Biochemist: Which surface of the target, a cysteine desulfurase from Lactobacillaceae, does the binder cover?

Structural biologist: A strand and the largely nonpolar stretch after it, plus a helix face bearing acidic residues, amides and a tyrosine. The binder is an 86-residue helical miniprotein. All structures and binding changes here come from a prediction model, not from lab measurements.

Biochemist: The target sequence is: MAFEQTVQVPGDDRIFTLSDQLKKYTLRDLGFMETNAGGFSLERPLDPAAGLAKSIKLRVLINKQLNGFKMGTVNPSGTGNVNIYTNANHDELVEQYGYQIDNLIERHVIAVQTK

The starting binder is: SLETAALLMELFGERGNKELRRQYDAELEALKVEWQAQRRALRQALREAGGEAGKAAIRRAMRDVFFAFQDAVEQLDAYFLRKILQ

This is the structural model for those sequences.
Amino acid sequence: MAFEQTVQVPGDDRIFTLSDQLKKYTLRDLGFMETNAGGFSLERPLDPAAGLAKSIKLRVLINKQLNGFKMGTVNPSGTGNVNIYTNANHDELVEQYGYQIDNLIERHVIAVQTK
Amino acid sequence: SLETAALLMELFGERGNKELRRQYDAELEALKVEWQAQRRALRQALREAGGEAGKAAIRRAMRDVFFAFQDAVEQLDAYFLRKILQ
Repeated sequence: MAFEQTVQVPGDDRIFTLSDQLKKYTLRDLGFMETNAGGFSLERPLDPAAGLAKSIKLRVLINKQLNGFKMGTVNPSGTGNVNIYTNANHDELVEQYGYQIDNLIERHVIAVQTK
Repeated sequence: SLETAALLMELFGERGNKELRRQYDAELEALKVEWQAQRRALRQALREAGGEAGKAAIRRAMRDVFFAFQDAVEQLDAYFLRKILQ
């Protein structure tokens, strides 16, 4: 998997970019952890009611240059992609995914690409 | 954190932790019940709202309640991890 300038999450019609206001300070404040490669990694629960260890997650990985990222919805162990829009519990998962995305947009981590 | 939650679940799997697990499960259920009640009330308010400004405020409140619930679960995990390690 390569870092990309744009990302689309399966089932979400939006195309995301990294914010041009992105700062390392903001990533640390939001709980991103530095990776061995010097990038930044975040996992946020999409179903904390299941218990955080068993929750489907939003995963975000940003390279050290802050010019490429990966973002997707993954199983609790982080080992596989999950399509939250076809999941049996999709209404709550998609709602809670929206809250996580809205927070990342509000905090200037990601932005929605405009035409 | 998700790492704290994973470690807590691993330690709950060890012998001698069944009562703490039962207490943890009860506390998590109580948090879930409270959050769902708040969510239901806000969803009803959203259906009854008459304007877009009002709807936007309610949607923001729904987001705030979700993050408060997430924070409460994280705090619960940290609390029980501390107890099990004592």

Each trial makes swaps in the working design, the best binder so far, and is compared with it. Does p.Arg39Tyr leave affinity intact?

Structural biologist: No, predicted affinity drops sharply. Arg39, on binder helix 2, forms salt bridges with target Glu92 and Glu95. With tyrosine, the model cannot place the binder reliably, which suggests that a positive charge matters beside this acidic pair.

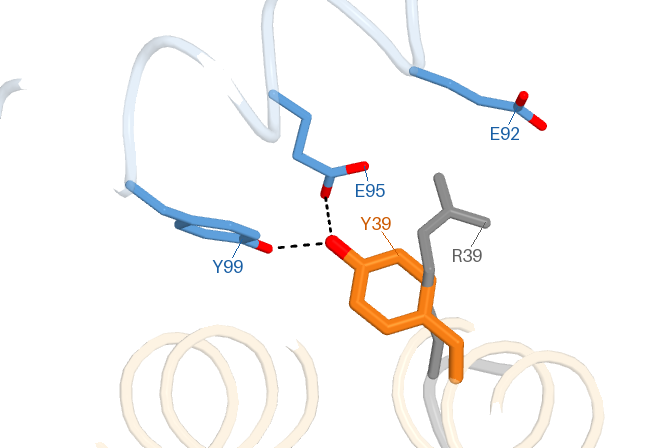
Binder swap p.Arg39Tyr, with the old side chain gray, the new one orange, and target Glu92, Glu95 and Tyr99 blue. The close-ups each come from a single predicted structure, whose polar contacts are dashed; the text counts only contacts that most of the models share.

Biochemist: How would you tag p.Met62Gln: better, worse or tie?

Structural biologist: Better, as predicted binding goes. Methionine on binder helix 3 only grazes target Glu95 and Tyr99, whereas glutamine rests against Tyr99. An amide may suit these polar surroundings. Binder Arg39, Arg63 and Phe66 also gain packing with target Glu92, Asp102 and Gln100, respectively, though binder Trp35 eases off target Gln96. The swap joins the working design.

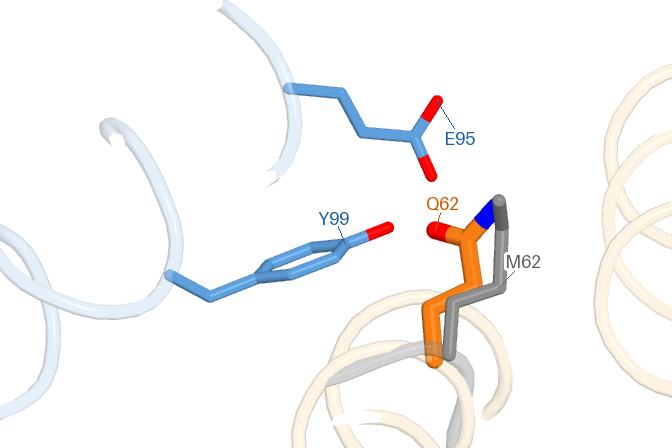
The p.Met62Gln swap beside target Glu95 and Tyr99.

Biochemist: Suppose I say p.Arg43Ser would impair recognition of the target. True?

Structural biologist: Not true; predicted recognition stays steady. Serine gives up the salt bridge from binder helix 2 to target Glu95. That bridge seems dispensable, perhaps because binder Arg39 already pairs with the same glutamate. Ties are not carried forward.

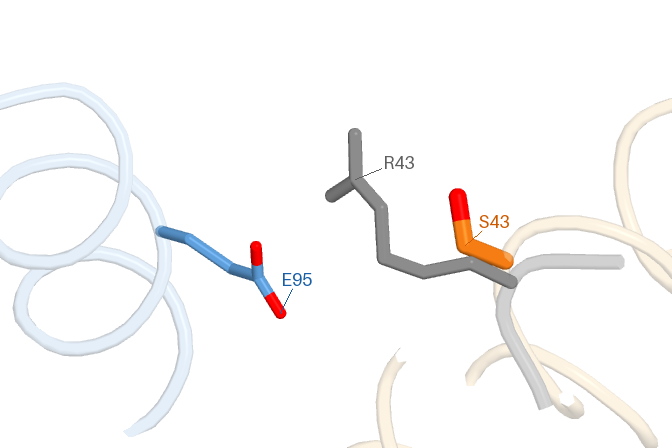
The p.Arg43Ser swap beside target Glu95.

Biochemist: Choose a label for p.Arg43Lys: beneficial, detrimental or neutral.

Structural biologist: Neutral, in the model. Lysine preserves the bridge to target Glu95, and binder Gln70 picks up contact with target Pro48, without a clear benefit. Binder Arg43 stays.

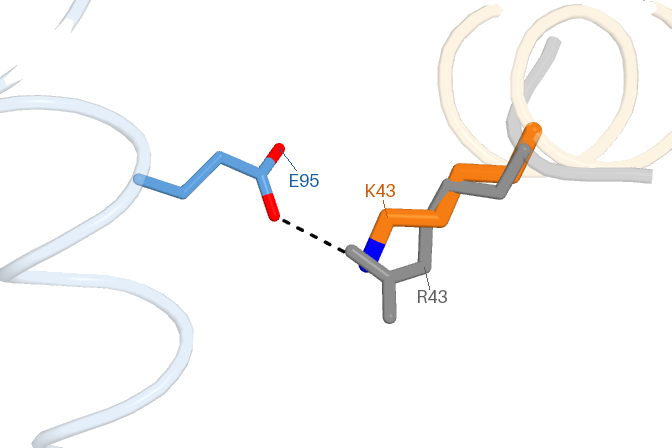
The p.Arg43Lys swap with target Glu95.

Biochemist: Does p.Phe66Lys favour binding or disfavour it?

Structural biologist: It strongly disfavours predicted binding. Phe66, on binder helix 3, nestles among target Pro48, Gln96, Tyr99 and Gln100, spanning both halves of the site. The variant has no dependable docking arrangement, probably because a flexible, charged chain cannot replace that broad nonpolar ring.

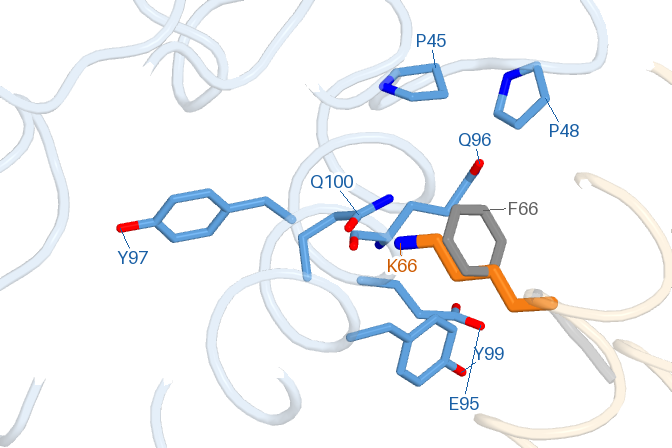
The p.Phe66Lys variant laid onto the earlier pose, with target Pro48, Gln96, Tyr99 and Gln100.

Biochemist: Is affinity intact after p.Leu2Val + p.Arg21Lys?

Structural biologist: No, computed affinity falls steeply. Leu2, on binder helix 1, touches target Glu43, Pro45, Leu52 and Lys57; the shorter valine reaches only Lys57. Binder position 21 makes no lasting contact with either side chain. Lost leucine packing is the likelier cause, but the trial doesn't separate the swaps.

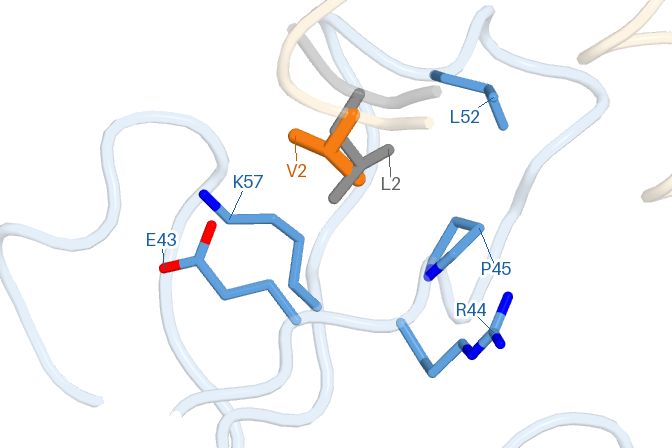
The p.Leu2Val swap with target Glu43, Pro45, Leu52 and Lys57.

Biochemist: Better, worse or tie for p.Arg63Lys?

Structural biologist: Worse, by prediction. Arg63, on binder helix 3, lies along target Tyr99, Asp102 and Asn103 and bridges to target Glu106. Lysine retains only the Tyr99 contact and the bridge, while binder Arg60 loses its own bridge to Glu106. In this working design, conserving charge apparently isn't enough.

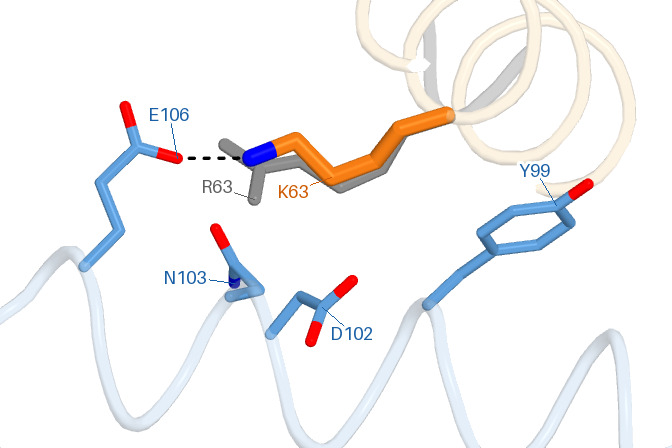
The p.Arg63Lys swap with target Tyr99, Asp102, Asn103 and Glu106.

Biochemist: Is it true that p.Arg39Asn would impair recognition?

Structural biologist: True, modelled recognition is severely impaired. Arginine lies against target Glu92 and pairs with Glu95; asparagine merely brushes target Glu95 and Tyr99. Binder Phe66 also loses touch with target Gln100. A short, neutral side chain presumably lacks both the reach and the charge for these glutamates.

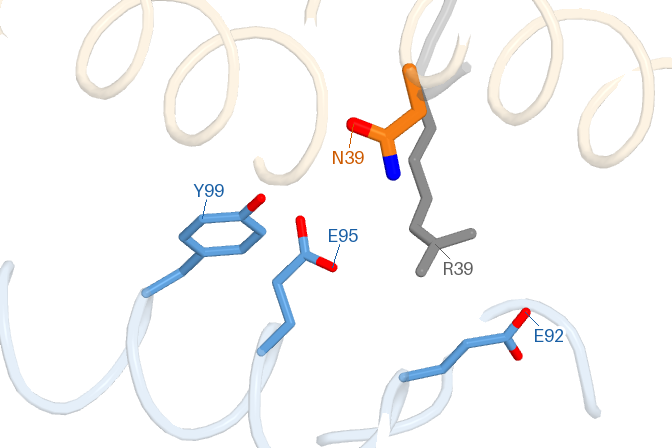
The p.Arg39Asn swap near target Glu92, Glu95 and Tyr99.

Biochemist: Is p.Trp35Asn beneficial, detrimental or neutral?

Structural biologist: Highly detrimental, the model predicts. Trp35, on binder helix 2, only skims target Glu92, Gln96 and Tyr99, and asparagine makes no persistent contact. Binder Arg39 and Arg63 also lose some packing, and binder Arg43 loses its salt bridge. The bulky ring may therefore support the interface around it.

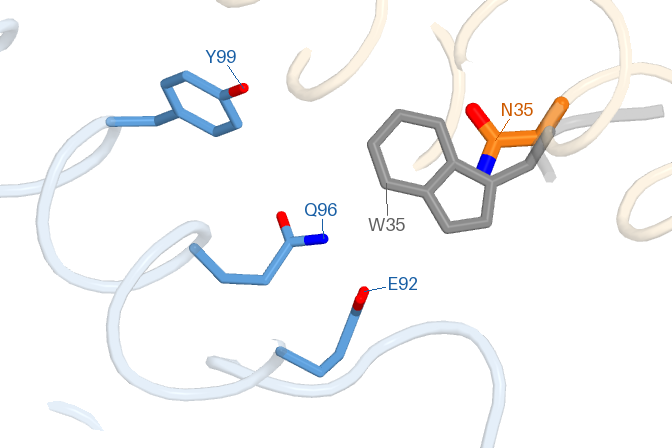
The p.Trp35Asn swap near target Glu92, Gln96 and Tyr99.

Biochemist: Does p.Asp71Ser favour or disfavour binding?

Structural biologist: It favours predicted binding and enters the working design. Neither side chain at this helix 3 position steadily touches the target, so the contacts don't explain the gain.

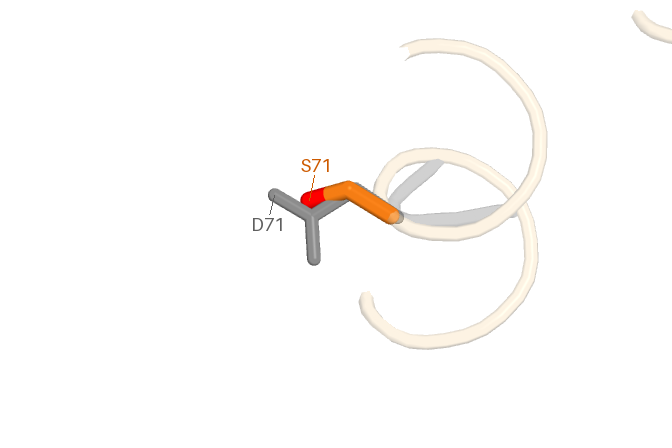
The p.Asp71Ser swap, with no target residue close enough to draw.

Biochemist: Does p.Ala6Val leave affinity intact?

Structural biologist: Yes, expected affinity is intact. On binder helix 1, valine turns a glancing contact with target Ala53 into proper packing, while binder Arg39 loses packing against target Glu95. The added bulk brings no net advantage, so alanine stays.

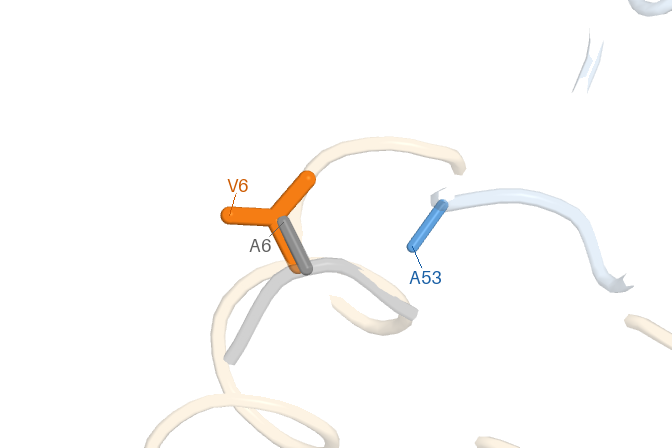
The p.Ala6Val swap beside target Ala53.

Biochemist: Which tag fits p.Leu2Lys: better, worse or tie?

Structural biologist: Far worse, in the prediction. Lysine forms a salt bridge with target Glu43, but abandons leucine's packing against target Pro45, Leu52 and Lys57 and brings like charge near that lysine. Binder Met9 also loses target Ala53. A new ion pair seems poor compensation for a nonpolar fit.

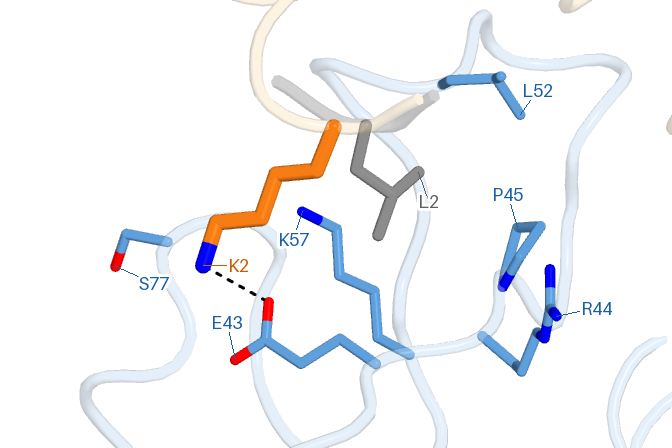
The p.Leu2Lys swap with target Glu43, Pro45, Leu52 and Lys57.

Biochemist: True or not: p.Phe67Ile + p.Phe69Trp would impair recognition?

Structural biologist: True, predicted recognition suffers badly. On binder helix 3, Phe67 meets target Tyr99, Gln100 and Asn103, while Phe69 covers target Pro48 and Ala49. The variant cannot be positioned with confidence. Isoleucine may cover too little, or tryptophan may crowd its site; neither can be blamed alone.

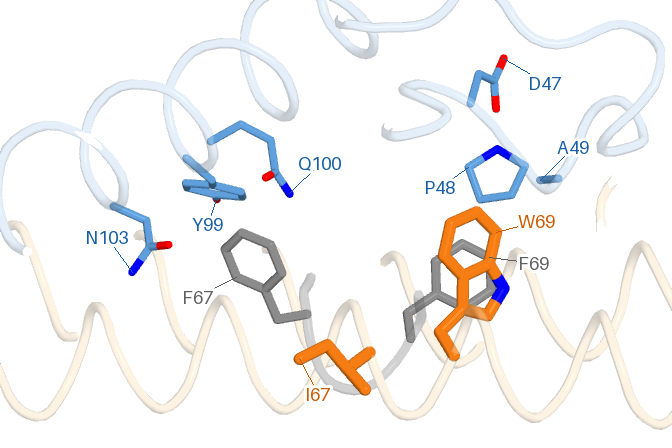
The p.Phe67Ile + p.Phe69Trp swaps with target Pro48, Ala49, Tyr99, Gln100 and Asn103.

Biochemist: Beneficial, detrimental or neutral for p.Arg39Lys?

Structural biologist: Neutral, as modelled. In the current working design, arginine touches and bridges to both target Glu92 and Glu95. Lysine keeps just the Glu92 bridge, yet that appears sufficient. Set beside tyrosine and asparagine, it points to a need for a long, positive side chain. Arginine remains.

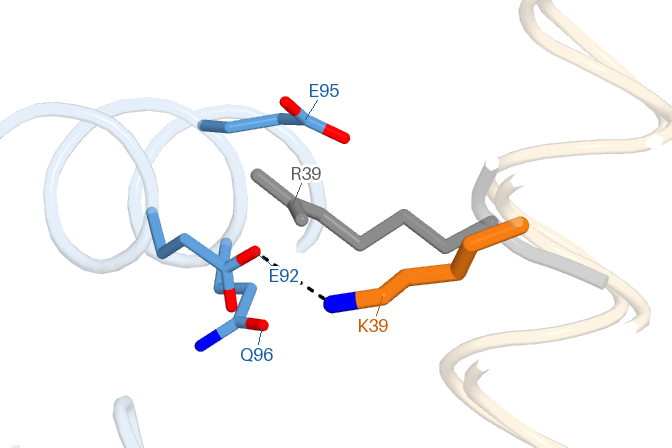
The p.Arg39Lys swap near target Glu92, Glu95 and Gln96.

Biochemist: Is binding favoured or disfavoured by p.Phe67Leu?

Structural biologist: Disfavoured, according to the model. Leucine holds on to target Asn103 but loses the ring's contacts with target Tyr99 and Gln100, and binder Arg39 loses packing against target Glu95. The ring's breadth probably matters here as well as its hydrophobicity.

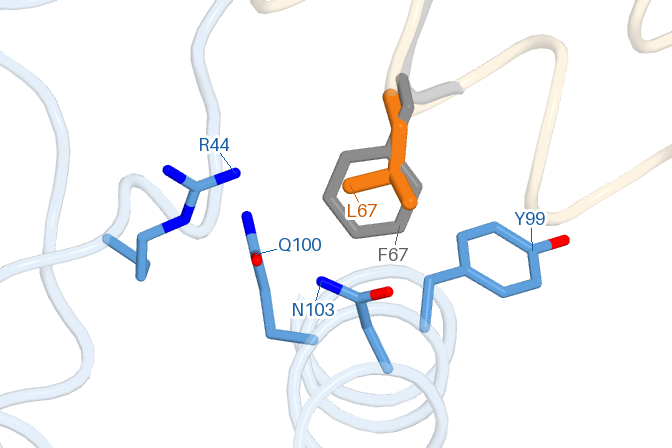
The p.Phe67Leu swap with target Tyr99, Gln100 and Asn103.

Biochemist: Does p.Leu28Phe + p.Trp35Tyr leave affinity unchanged?

Structural biologist: No, predicted affinity actually increases. Both sit on binder helix 2. Where leucine hardly reaches target Gly51, phenylalanine settles against it and target Ala49, small residues that leave room for a ring. Tyrosine replaces tryptophan's faint contacts with a hydrogen bond to target Gln96 while staying aromatic. Binder Arg21 also no longer sits near the like charge of target Lys54, though binder Arg39 loses packing against target Glu95. Both swaps are carried forward, with their separate contributions unknown.

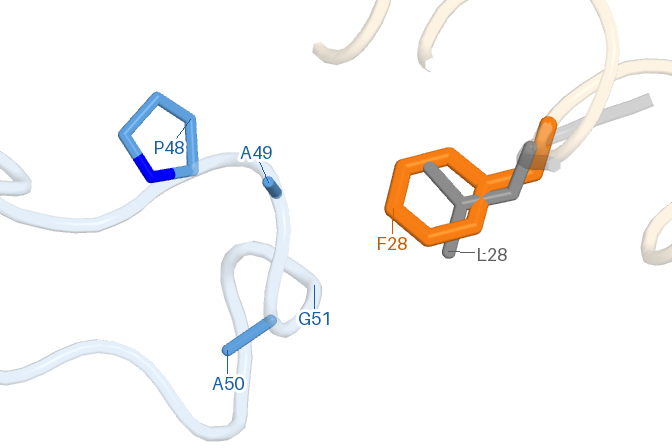
The p.Leu28Phe swap beside target Pro48, Ala49, Ala50 and Gly51.

Biochemist: Tag p.Arg63Lys + p.Gln70Glu as better, worse or tie.

Structural biologist: A predicted tie. Lysine keeps arginine's contacts with target Tyr99 and Glu106 and adds a bridge to target Asp102. Glutamate, also on binder helix 3, retains glutamine's packing against target Pro45 and hydrogen bond to target Gln100, and adds a bridge to target Arg44. The cost of taking charges out of water may offset the new pairs. Neither swap is kept.

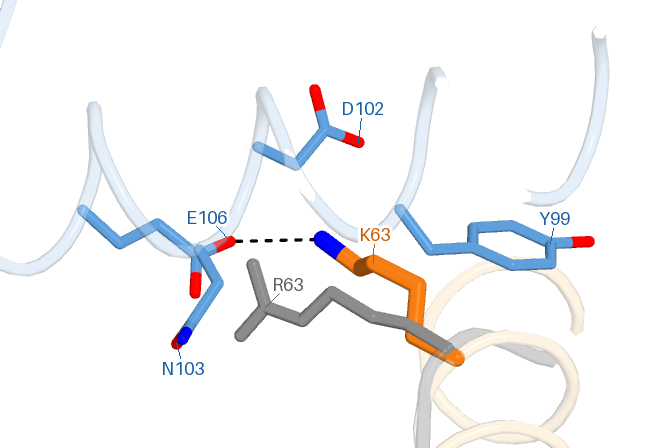
The p.Arg63Lys swap near target Tyr99, Asp102, Asn103 and Glu106.

Biochemist: On this working design, p.Arg63Lys alone would impair recognition. True?

Structural biologist: Not true; computed recognition holds steady. Lysine still leans on target Tyr99 and trades the bridge with target Glu106 for one with Asp102. Earlier, when this swap hurt, arginine also lay against target Asp102 and Asn103, so perhaps there is now less to lose. Arginine stays.

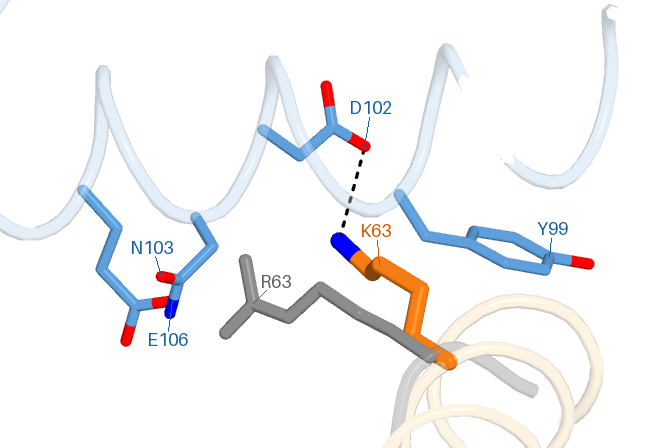
The p.Arg63Lys swap alone, with target Tyr99, Asp102, Asn103 and Glu106.

Biochemist: And which label does p.Arg39Tyr take in this background: beneficial, detrimental or neutral?

Structural biologist: Detrimental to predicted binding. Tyrosine now hydrogen-bonds to target Glu95 and Tyr99 and rests on the latter, while binder Arg43 gains a bridge to target Glu95. But both salt bridges from binder position 39 disappear, along with binder Gln36's hydrogen bond to target Glu92 and binder Gln62's contact with target Tyr99. The new interactions apparently cannot replace the charge.

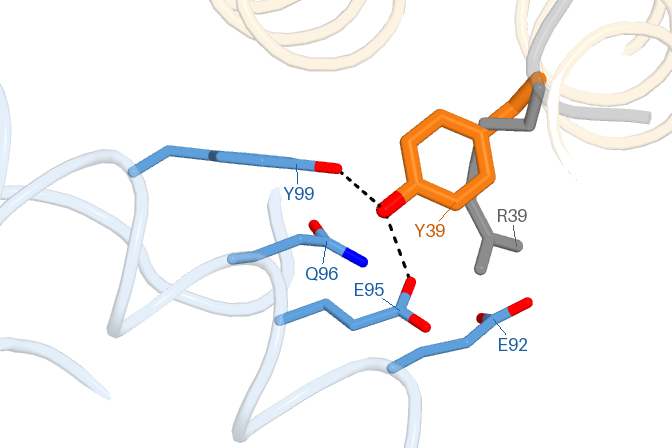
The p.Arg39Tyr swap with target Glu92, Glu95, Gln96 and Tyr99.

Biochemist: Which design comes out best overall?

Structural biologist: The one carrying p.Leu28Phe + p.Trp35Tyr + p.Met62Gln + p.Asp71Ser. Its predicted binding is far better than the start's, and its interface is modelled with confidence.

Its sequence is: SLETAALLMELFGERGNKELRRQYDAEFEALKVEYQAQRRALRQALREAGGEAGKAAIRRAQRDVFFAFQSAVEQLDAYFLRKILQ

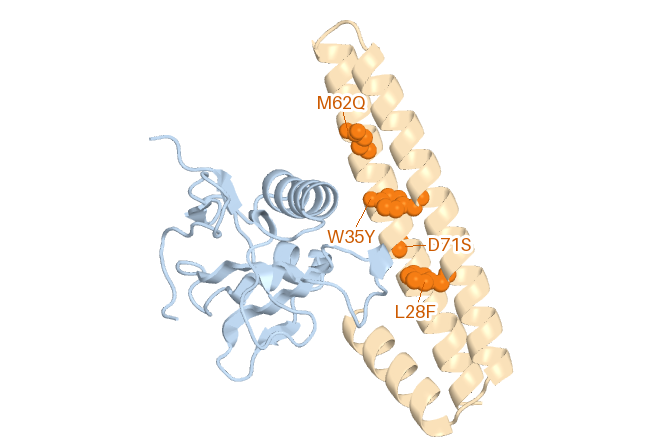
The whole final complex, with the target pale blue, the binder pale orange and side chains that differ from the start as orange spheres.

Biochemist: So what does this target want from a binder?

Structural biologist: The predictions favour an aromatic centre on the binder: Phe66 between target Pro48 and the helix bearing Tyr99, Phe67 against that helix, and Phe69, never varied alone, over target Pro48 and Ala49. On one flank, they favour binder Leu2 against target Pro45 and Leu52. On the other, they favour arginine or lysine at binder position 39, facing target Glu92 and Glu95.

Around these, the preferred binder has a ring at 35, best as tyrosine together with Phe28, plus Gln62 against target Tyr99 and, for unclear reasons, Ser71. Arginine is the safer choice at binder position 63, near target Asp102 and Glu106, since lysine matches it only in some backgrounds. Binder positions 6 and 43 tolerate the swaps tried.

The predictions argue against neutral residues at binder position 39, lysine at 2 or 66, and small or aliphatic replacements for the rings at 35 and 67. Shortening binder Leu2 is also suspect, and extra salt bridges shouldn't be expected to make up for lost nonpolar packing.